How does an antibody hold a surface where greasy side chains lie among positive charges? This site on a bacterial DUF493 domain-containing protein poses that problem, mixing leucines, valines and aromatic rings with lysines and arginines across helices and strands. Every structure here is computed, and every gain, loss or tie is an estimate rather than a measurement.

Target: MDYTGLAQRLAEVHQFPCSYTIKLIGVTNVLLEQTIRDSVAGVLPGAEFTLSCRASTKDRFSSWTLDVTAPDVESVIALYTALQPLDGLKVLL

Starting antibody Fv, the first lead: VH: EVQLVESGGGLVQPGGSLRLSCAASGFTISSRLMHWVRQAPGKGLEWVAATYPSSDYETYADSVKGRFTISADTSKNTAYLQMNSLRAEDTAVYYCARNYGPGFPGLDYWGQGTLVTVSS VL: DIQMTQSPSSLSASVGDRVTITCRASQSIGNALAWYQQKPGKAPKLLIYSASNLQSGVPSRFSGSRSGTDFTLTISSLQPEDFATYYCQQEDLPVTFGQGTKVEIK

Predicted complex (target, then binder):
Amino acid sequence: MDYTGLAQRLAEVHQFPCSYTIKLIGVTNVLLEQTIRDSVAGVLPGAEFTLSCRASTKDRFSSWTLDVTAPDVESVIALYTALQPLDGLKVLL
Amino acid sequence: EVQLVESGGGLVQPGGSLRLSCAASGFTISSRLMHWVRQAPGKGLEWVAATYPSSDYETYADSVKGRFTISADTSKNTAYLQMNSLRAEDTAVYYCARNYGPGFPGLDYWGQGTLVTVSS
Amino acid sequence: DIQMTQSPSSLSASVGDRVTITCRASQSIGNALAWYQQKPGKAPKLLIYSASNLQSGVPSRFSGSRSGTDFTLTISSLQPEDFATYYCQQEDLPVTFGQGTKVEIK
């Protein structure tokens, strides 16, 4: 995924710091969930965030909702950049 | 200019099949989450299915699992909904819609819809 | 699944009125809520995404807000073209919509 220009577009519609939500869809895997948490903590050390998960025993995929207070647009881009290449991640919004 | 054009709707008997197409222009569907949403006459919106073509991701509403298959042909920039074992309650206008992508999660473009009528 | 409880189901209002429509999510969804306007015979039109962000080309009289799992669409001064049905949508997969709110002329 190419994030060229996304920072400017986000800065035009958001006033930072702000509450920000990222949606993640990936294979149902507790290791992936922990890797998501570790990646977020790495980008925003010490920040409070919530990661909620929706999964069923019938689904190969889980849906995570990341809710974080983003201090600036660069932090949002860094989150997308860190999360995009995660193994097993299928959709990032 | 972004456009989505649905086709393939029509009248079909219960138990029959139809294949809907959603031809996209002005963007490439391979990097977008594509959706089907339906609306029965006089009723509200009901989400049906979504696909993310570049990762082969697909998901369905419980009401259509096992009967409907969403797919995409990225070389034709077209999404599809194969509908099998159709029932009267599947009668609706079927819309395709897209998410823009990261940071902009709403369904920002919709087609005009195609009517599917399931009647004996 | 996440249920969206939208209220009211219908309302009557006059041009110039302030109109408020609410949706409640059955569990936490963060800011992941969109609002749509639909006129008869037309596809829905995105108004608000991520709870409070105005879609490009949508008039500034529309606004959205969140308090916990409660979400509100406000039309600050209703115009003749705003008589329509409005839907909320939680943005997670599987997607769910509210039942709709029909805004009618008084």

Numbering is sequential along each chain. Binder residues are marked VH or VL, and unmarked residues belong to the target. Each mutant is made from the current lead and compared with it.

VH Phe104, in CDR-H3, rests against target helix residues Leu6, Arg9 and Leu10. Would VH Phe104 to Arg tighten or loosen the grip?

Prediction: Neither, likely. The arginine sits near the like-charged Arg9, and VH Tyr100 loses its hold on that residue. VH Asn99 and VH Pro105 reach target Leu93, which may compensate.

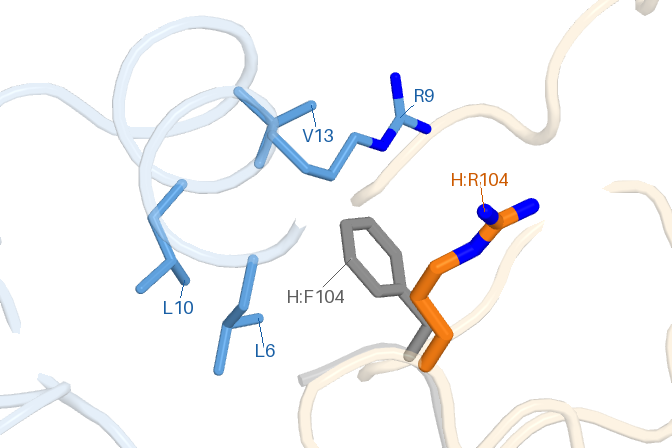
VH Phe104 to Arg near target Leu6, Arg9 and Leu10, with the old side chain gray, the new one orange and target residues blue. Dashes in these pictures mark polar contacts in a single prediction; the description keeps to bonds found in a majority of the models.

VH Ser55 touches Lys90 and hydrogen-bonds to its backbone, while VL Asp92 forms salt bridges with Lys23 and Arg54 and bonds to Ser63. Is VH Ser55 to Tyr with VL Asp92 to Glu favourable or unfavourable?

Prediction: Unfavourable. The tyrosine meets Phe61, Lys90 and Val91 but lacks the hydrogen bond, and the glutamate touches only Thr65. The lost polar contacts are a plausible cause, though neither substitution is tested alone.

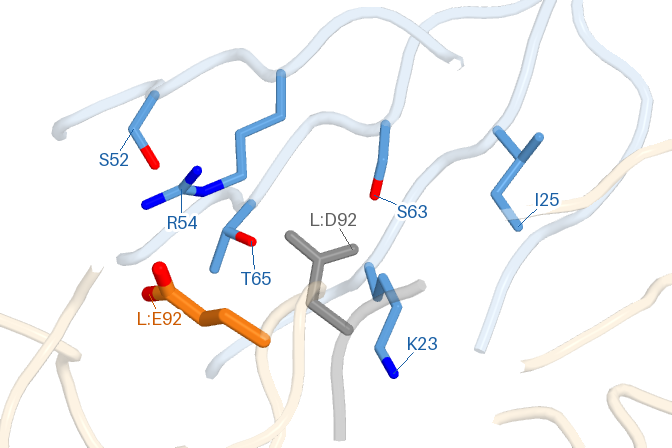
VL Asp92 to Glu near target Lys23, Arg54, Ser63 and Thr65.

In CDR-L1, VL Ser28 grazes Ser52, and VL Gly30 grazes Thr21 and Asp67. Would VL Ser28 to Trp with VL Gly30 to Pro be a step backward?

Prediction: No, more like standing still. The proline meets Thr65, but the large tryptophan still only brushes Ser52, suggesting little to gain at this edge.

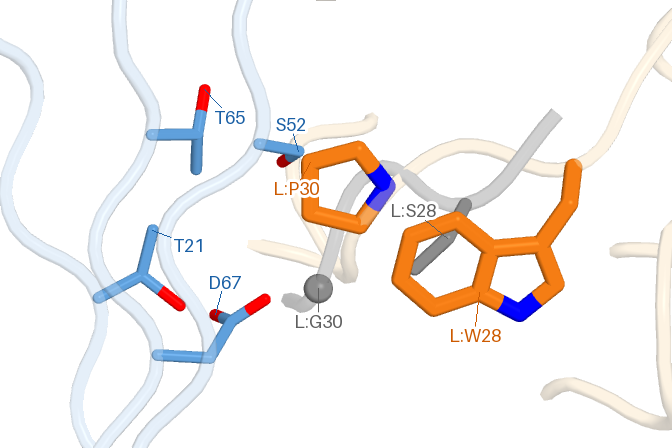
VL Ser28 to Trp and VL Gly30 to Pro near target Thr21, Ser52, Thr65 and Asp67.

VL Leu93, in CDR-L3, leans on Ile25 and bonds to Arg54 through its own backbone. Does VL Leu93 to Val give the target a stronger partner?

Prediction: Yes, a stronger partner, and this mutant becomes the current lead. Valine keeps both interactions, while new backbone hydrogen bonds run from VL Pro94 to Arg54 and from VH Ser55 to Lys90. The shorter side chain may let the loops settle more comfortably.

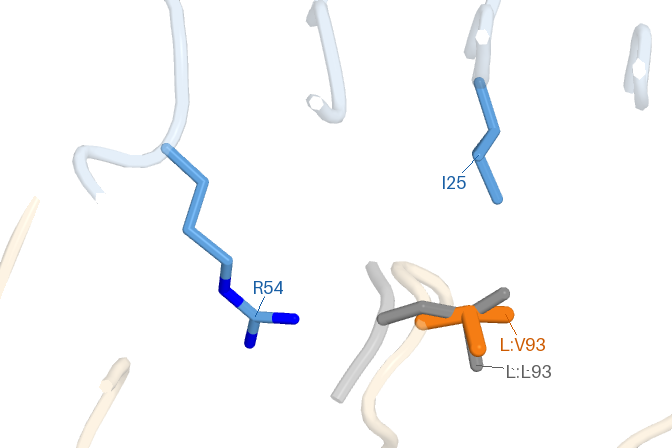
VL Leu93 to Val near target Ile25 and Arg54.

VH Ser55, in CDR-H2, now bonds to Lys90 through both side chain and backbone. Is VH Ser55 to Gly an upgrade or a downgrade?

Prediction: Neither; a sideways move. Glycine keeps the backbone bond, so the serine hydroxyl appears dispensable in this lead.

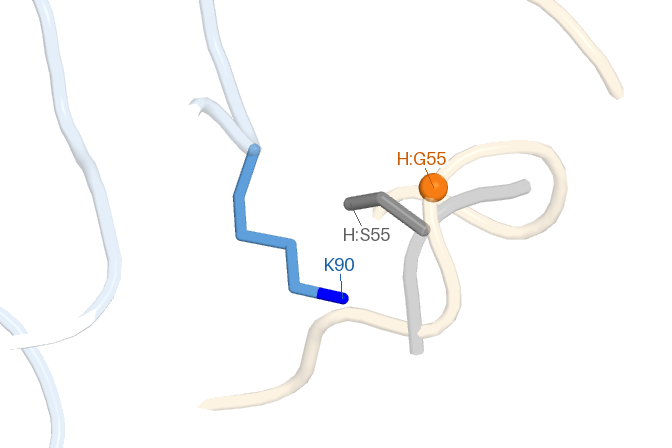
VH Ser55 to Gly near target Lys90.

VH Pro102, in CDR-H3, lies against Tyr3 and Tyr80. Gain, loss or no change from VH Pro102 to Tyr?

Prediction: Gain, and the current lead now takes this tyrosine too. The binder shifts, and the new residue touches Met1, Tyr3, Leu6, Tyr80, Leu92 and Leu93 of the target. Its backbone bonds to Tyr20 and its hydroxyl to the Leu92 backbone. Filling this hydrophobic patch probably outweighs the bonds lost from VH Ser55 and VH Gly103.

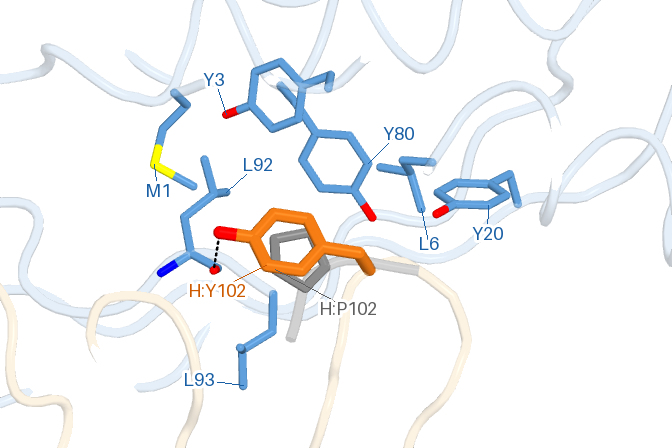
VH Pro102 to Tyr among target Met1, Tyr3, Leu6, Tyr80, Leu92 and Leu93.

VH Tyr57 covers Ile25, Phe61, Lys90 and Val91, and VH Tyr102 occupies the patch around Tyr80. Would VH Tyr57 to Pro with VH Tyr102 to Lys tighten or loosen the grip?

Prediction: Loosen it. The binder moves, and proline reaches only Lys90. Lysine keeps much of the patch and bonds to Gln84, but loses Met1 and Tyr20. Reduced strand coverage or a charge among hydrophobic residues could each be responsible.

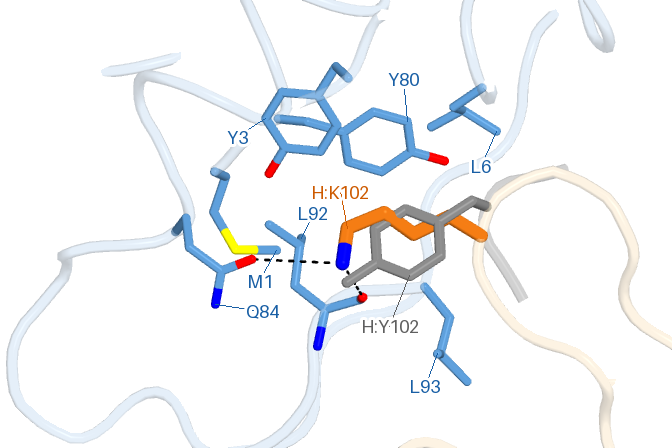
VH Tyr102 to Lys near target Tyr3, Leu6, Tyr80, Gln84 and Leu92.

VH Leu33, in CDR-H1, touches target Leu93. Is VH Leu33 to Trp favourable or unfavourable?

Prediction: Unfavourable. Tryptophan adds Ile25 and Val91, but VH Tyr52 loses target Leu93 and VH Tyr102 loses its bond to the Leu92 backbone. The bulky ring may displace its neighbours, although polar contacts gained elsewhere leave that explanation uncertain.

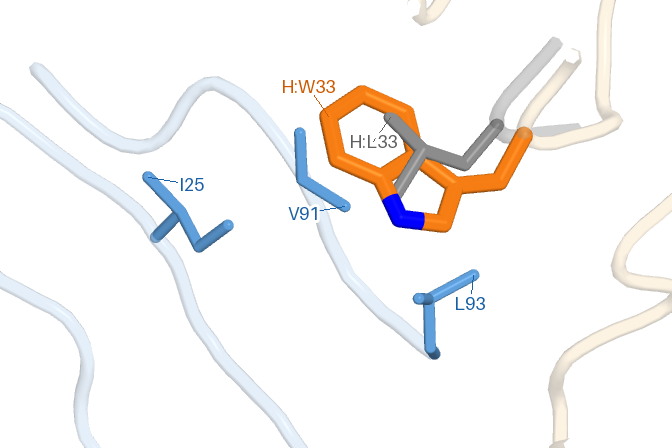
VH Leu33 to Trp near target Ile25, Val91 and Leu93.

VH Ser31 touches Met1, and VH Tyr57 spans Ile25, Phe61, Lys90 and Val91. Would VH Ser31 to Asp with VH Tyr57 to Ile be a step backward?

Prediction: Yes, binding worsens greatly. Aspartate finds no lasting partner, and isoleucine misses Ile25 and Val91. The binder shifts, and both VH Tyr52 and VH Tyr102 lose their bonds to the Leu92 backbone. A broad ring probably suits these strands better, though the aspartate may share the blame.

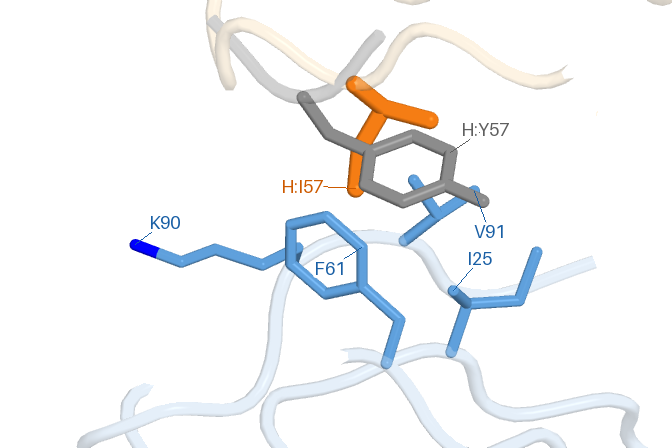
VH Tyr57 to Ile near target Ile25, Phe61, Lys90 and Val91.

VL Pro94 only skims Arg54 in the current lead. Does VL Pro94 to Leu give the target a stronger partner?

Prediction: No, an equivalent one. Leucine makes no stable contact. New backbone bonds from VL Glu91 and VL Asp92 to Lys23 may balance losses in VH.

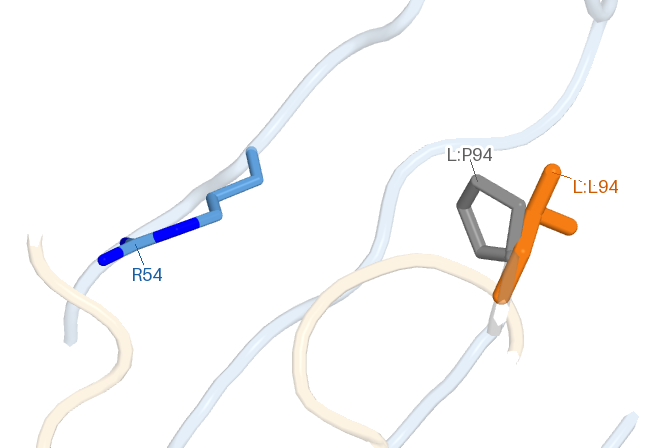
VL Pro94 to Leu near target Arg54.

VH Phe104 now sits against Arg9, Leu10 and Val13. Is VH Phe104 to His an upgrade or a downgrade?

Prediction: A downgrade. Histidine has no lasting target contact, and VH Tyr102 loses its bond to the Leu92 backbone. The smaller, more polar ring seems a poor match for this helix face.

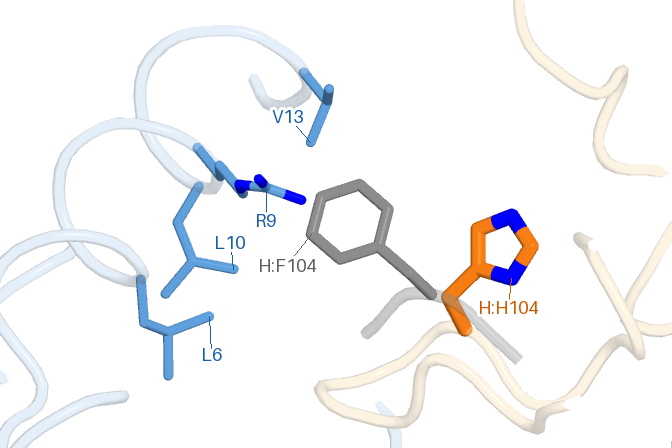
VH Phe104 to His near target Arg9, Leu10 and Val13.

VH Ser55 touches Lys90 and bonds to its backbone, while the VH Gly103 backbone bonds to Tyr20. Gain, loss or no change from VH Ser55 to Thr with VH Gly103 to Arg?

Prediction: A large loss. Threonine preserves the serine's contacts. Arginine reaches His14, Tyr20 and the Ser19 backbone, but neighbouring VH Tyr102 lets go of Leu92. Crowding by arginine is the likelier cause, though the pairing prevents certainty.

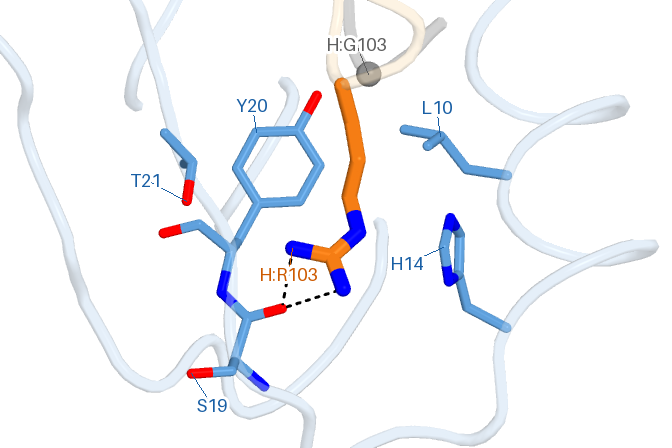
VH Gly103 to Arg near target His14, Ser19 and Tyr20.

VH Tyr52 lies along target Lys90, Val91 and Leu93 and bonds to the Leu92 backbone, while VL Pro94 skims Arg54. Would VH Tyr52 to Gln with VL Pro94 to Tyr tighten or loosen the grip?

Prediction: Tighten it, so both substitutions join the current lead. Glutamine bonds to the Lys90 backbone and keeps Val91, while the new tyrosine has no stable contact. VH Leu33 returns to Val91, VH Ser55 regains its backbone bond and VH Thr59 meets Phe61, although VH Tyr102 gives up some hydrogen bonds. An amide may suit this strand well, but neither substitution can take sole credit.

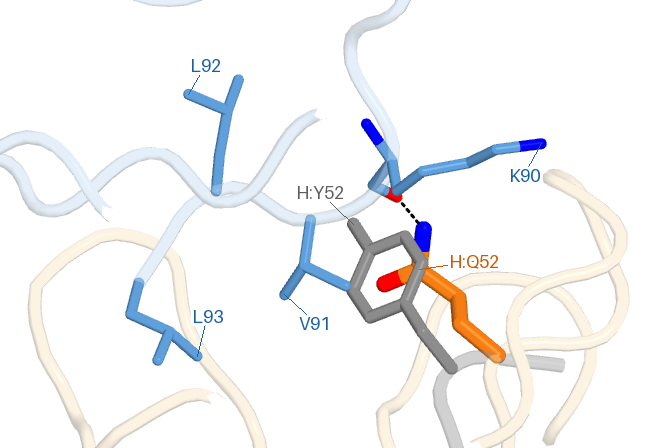
VH Tyr52 to Gln near target Lys90, Val91, Leu92 and Leu93.

In this lead, VH Phe104 covers Leu6, Arg9, Leu10 and Val13. Is VH Phe104 to Ser favourable or unfavourable?

Prediction: Unfavourable. Serine loses hold of the helix, and VH Tyr102 loses its backbone pairing with Leu92. As with histidine, lost hydrophobic contact probably matters. Arginine also lost that contact yet tied, in an earlier lead, which the contacts do not fully explain.

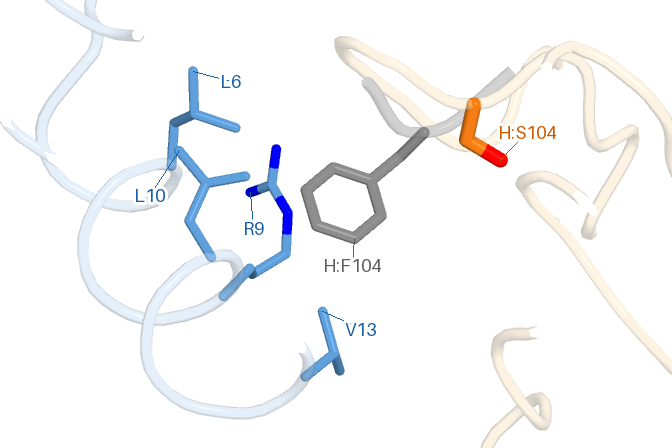
VH Phe104 to Ser near target Leu6, Arg9, Leu10 and Val13.

VH Tyr100 rests on Arg9, and the VH Gly103 backbone now bonds to Tyr80. Would VH Tyr100 to Val with VH Gly103 to Arg be a step backward?

Prediction: Yes, binding worsens sharply. Valine hardly reaches Arg9. Arginine moves onto Leu6, Tyr80, Leu92 and Gln84, while VH Tyr102 loses its bonds to Gln84 and Leu92. Both mutants with this arginine fare badly, suggesting that it competes with VH Tyr102, though it is never tested alone.

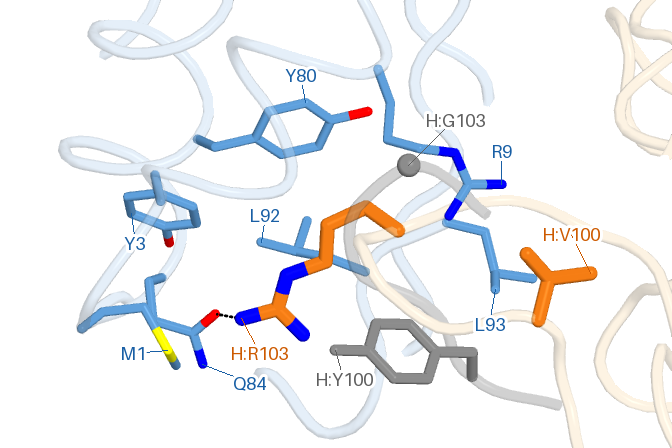
VH Tyr100 to Val and VH Gly103 to Arg near target Arg9, Tyr80, Gln84 and Leu92, with the old binder laid onto the new pose.

VH Thr59, in CDR-H2, touches Phe61. Does VH Thr59 to Leu give the target a stronger partner?

Prediction: No, an equivalent one. Leucine keeps Phe61 and adds target Asp59, a charged residue that probably offers a hydrocarbon side chain little.

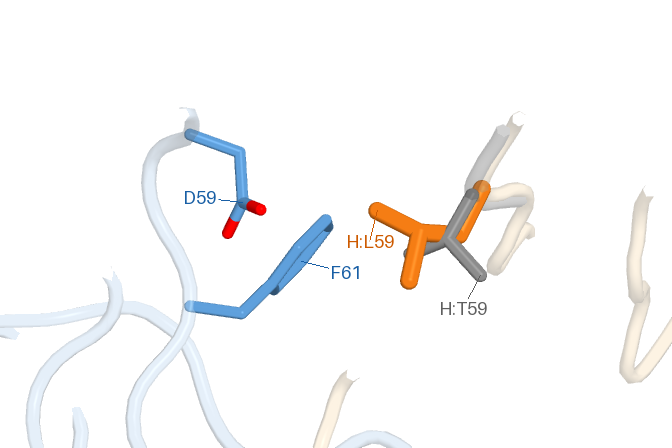
VH Thr59 to Leu near target Asp59 and Phe61.

The best design overall carries VH Tyr52 to Gln, VH Pro102 to Tyr, VL Leu93 to Val and VL Pro94 to Tyr. It is predicted to bind far better than the start, and its interface is modelled with confidence.

Final design: VH: EVQLVESGGGLVQPGGSLRLSCAASGFTISSRLMHWVRQAPGKGLEWVAATQPSSDYETYADSVKGRFTISADTSKNTAYLQMNSLRAEDTAVYYCARNYGYGFPGLDYWGQGTLVTVSS VL: DIQMTQSPSSLSASVGDRVTITCRASQSIGNALAWYQQKPGKAPKLLIYSASNLQSGVPSRFSGSRSGTDFTLTISSLQPEDFATYYCQQEDVYVTFGQGTKVEIK

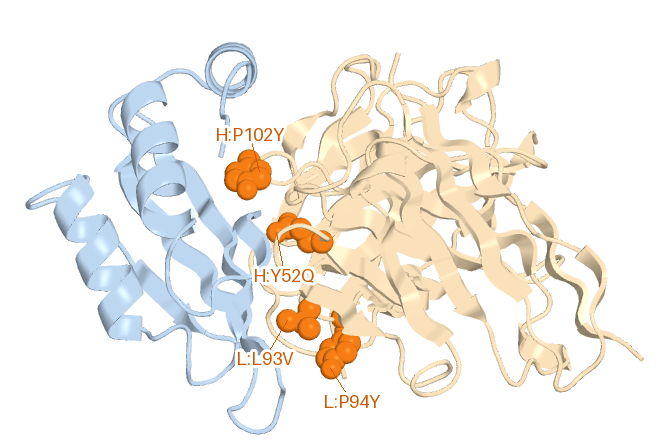
The whole final complex, with the target pale blue, the binder pale orange and side chains that differ from the start as orange spheres.

What does this target want from a binder? The predictions favour aromatic cover for its hydrophobic surfaces: VH Tyr102 against Tyr3, Leu6, Tyr80 and Leu92, VH Phe104 along the Leu10 helix, and probably VH Tyr57 across Ile25, Phe61 and Val91. Nearby they favour modest size, with leucine at VH 33, valine at VL 93 and probably glycine at VH 103. On the polar side, the best model has VH Gln52 bonding to the Lys90 backbone and VL Asp92 pairing with Lys23 and Arg54, though neither contribution is isolated.

The predictions argue against histidine or serine at VH 104 and tryptophan at VH 33. Less certainly, they argue against arginine at VH 103, losing the VH 57 ring or lengthening VL Asp92. Added contacts seem to help little when they disturb those already holding the interface.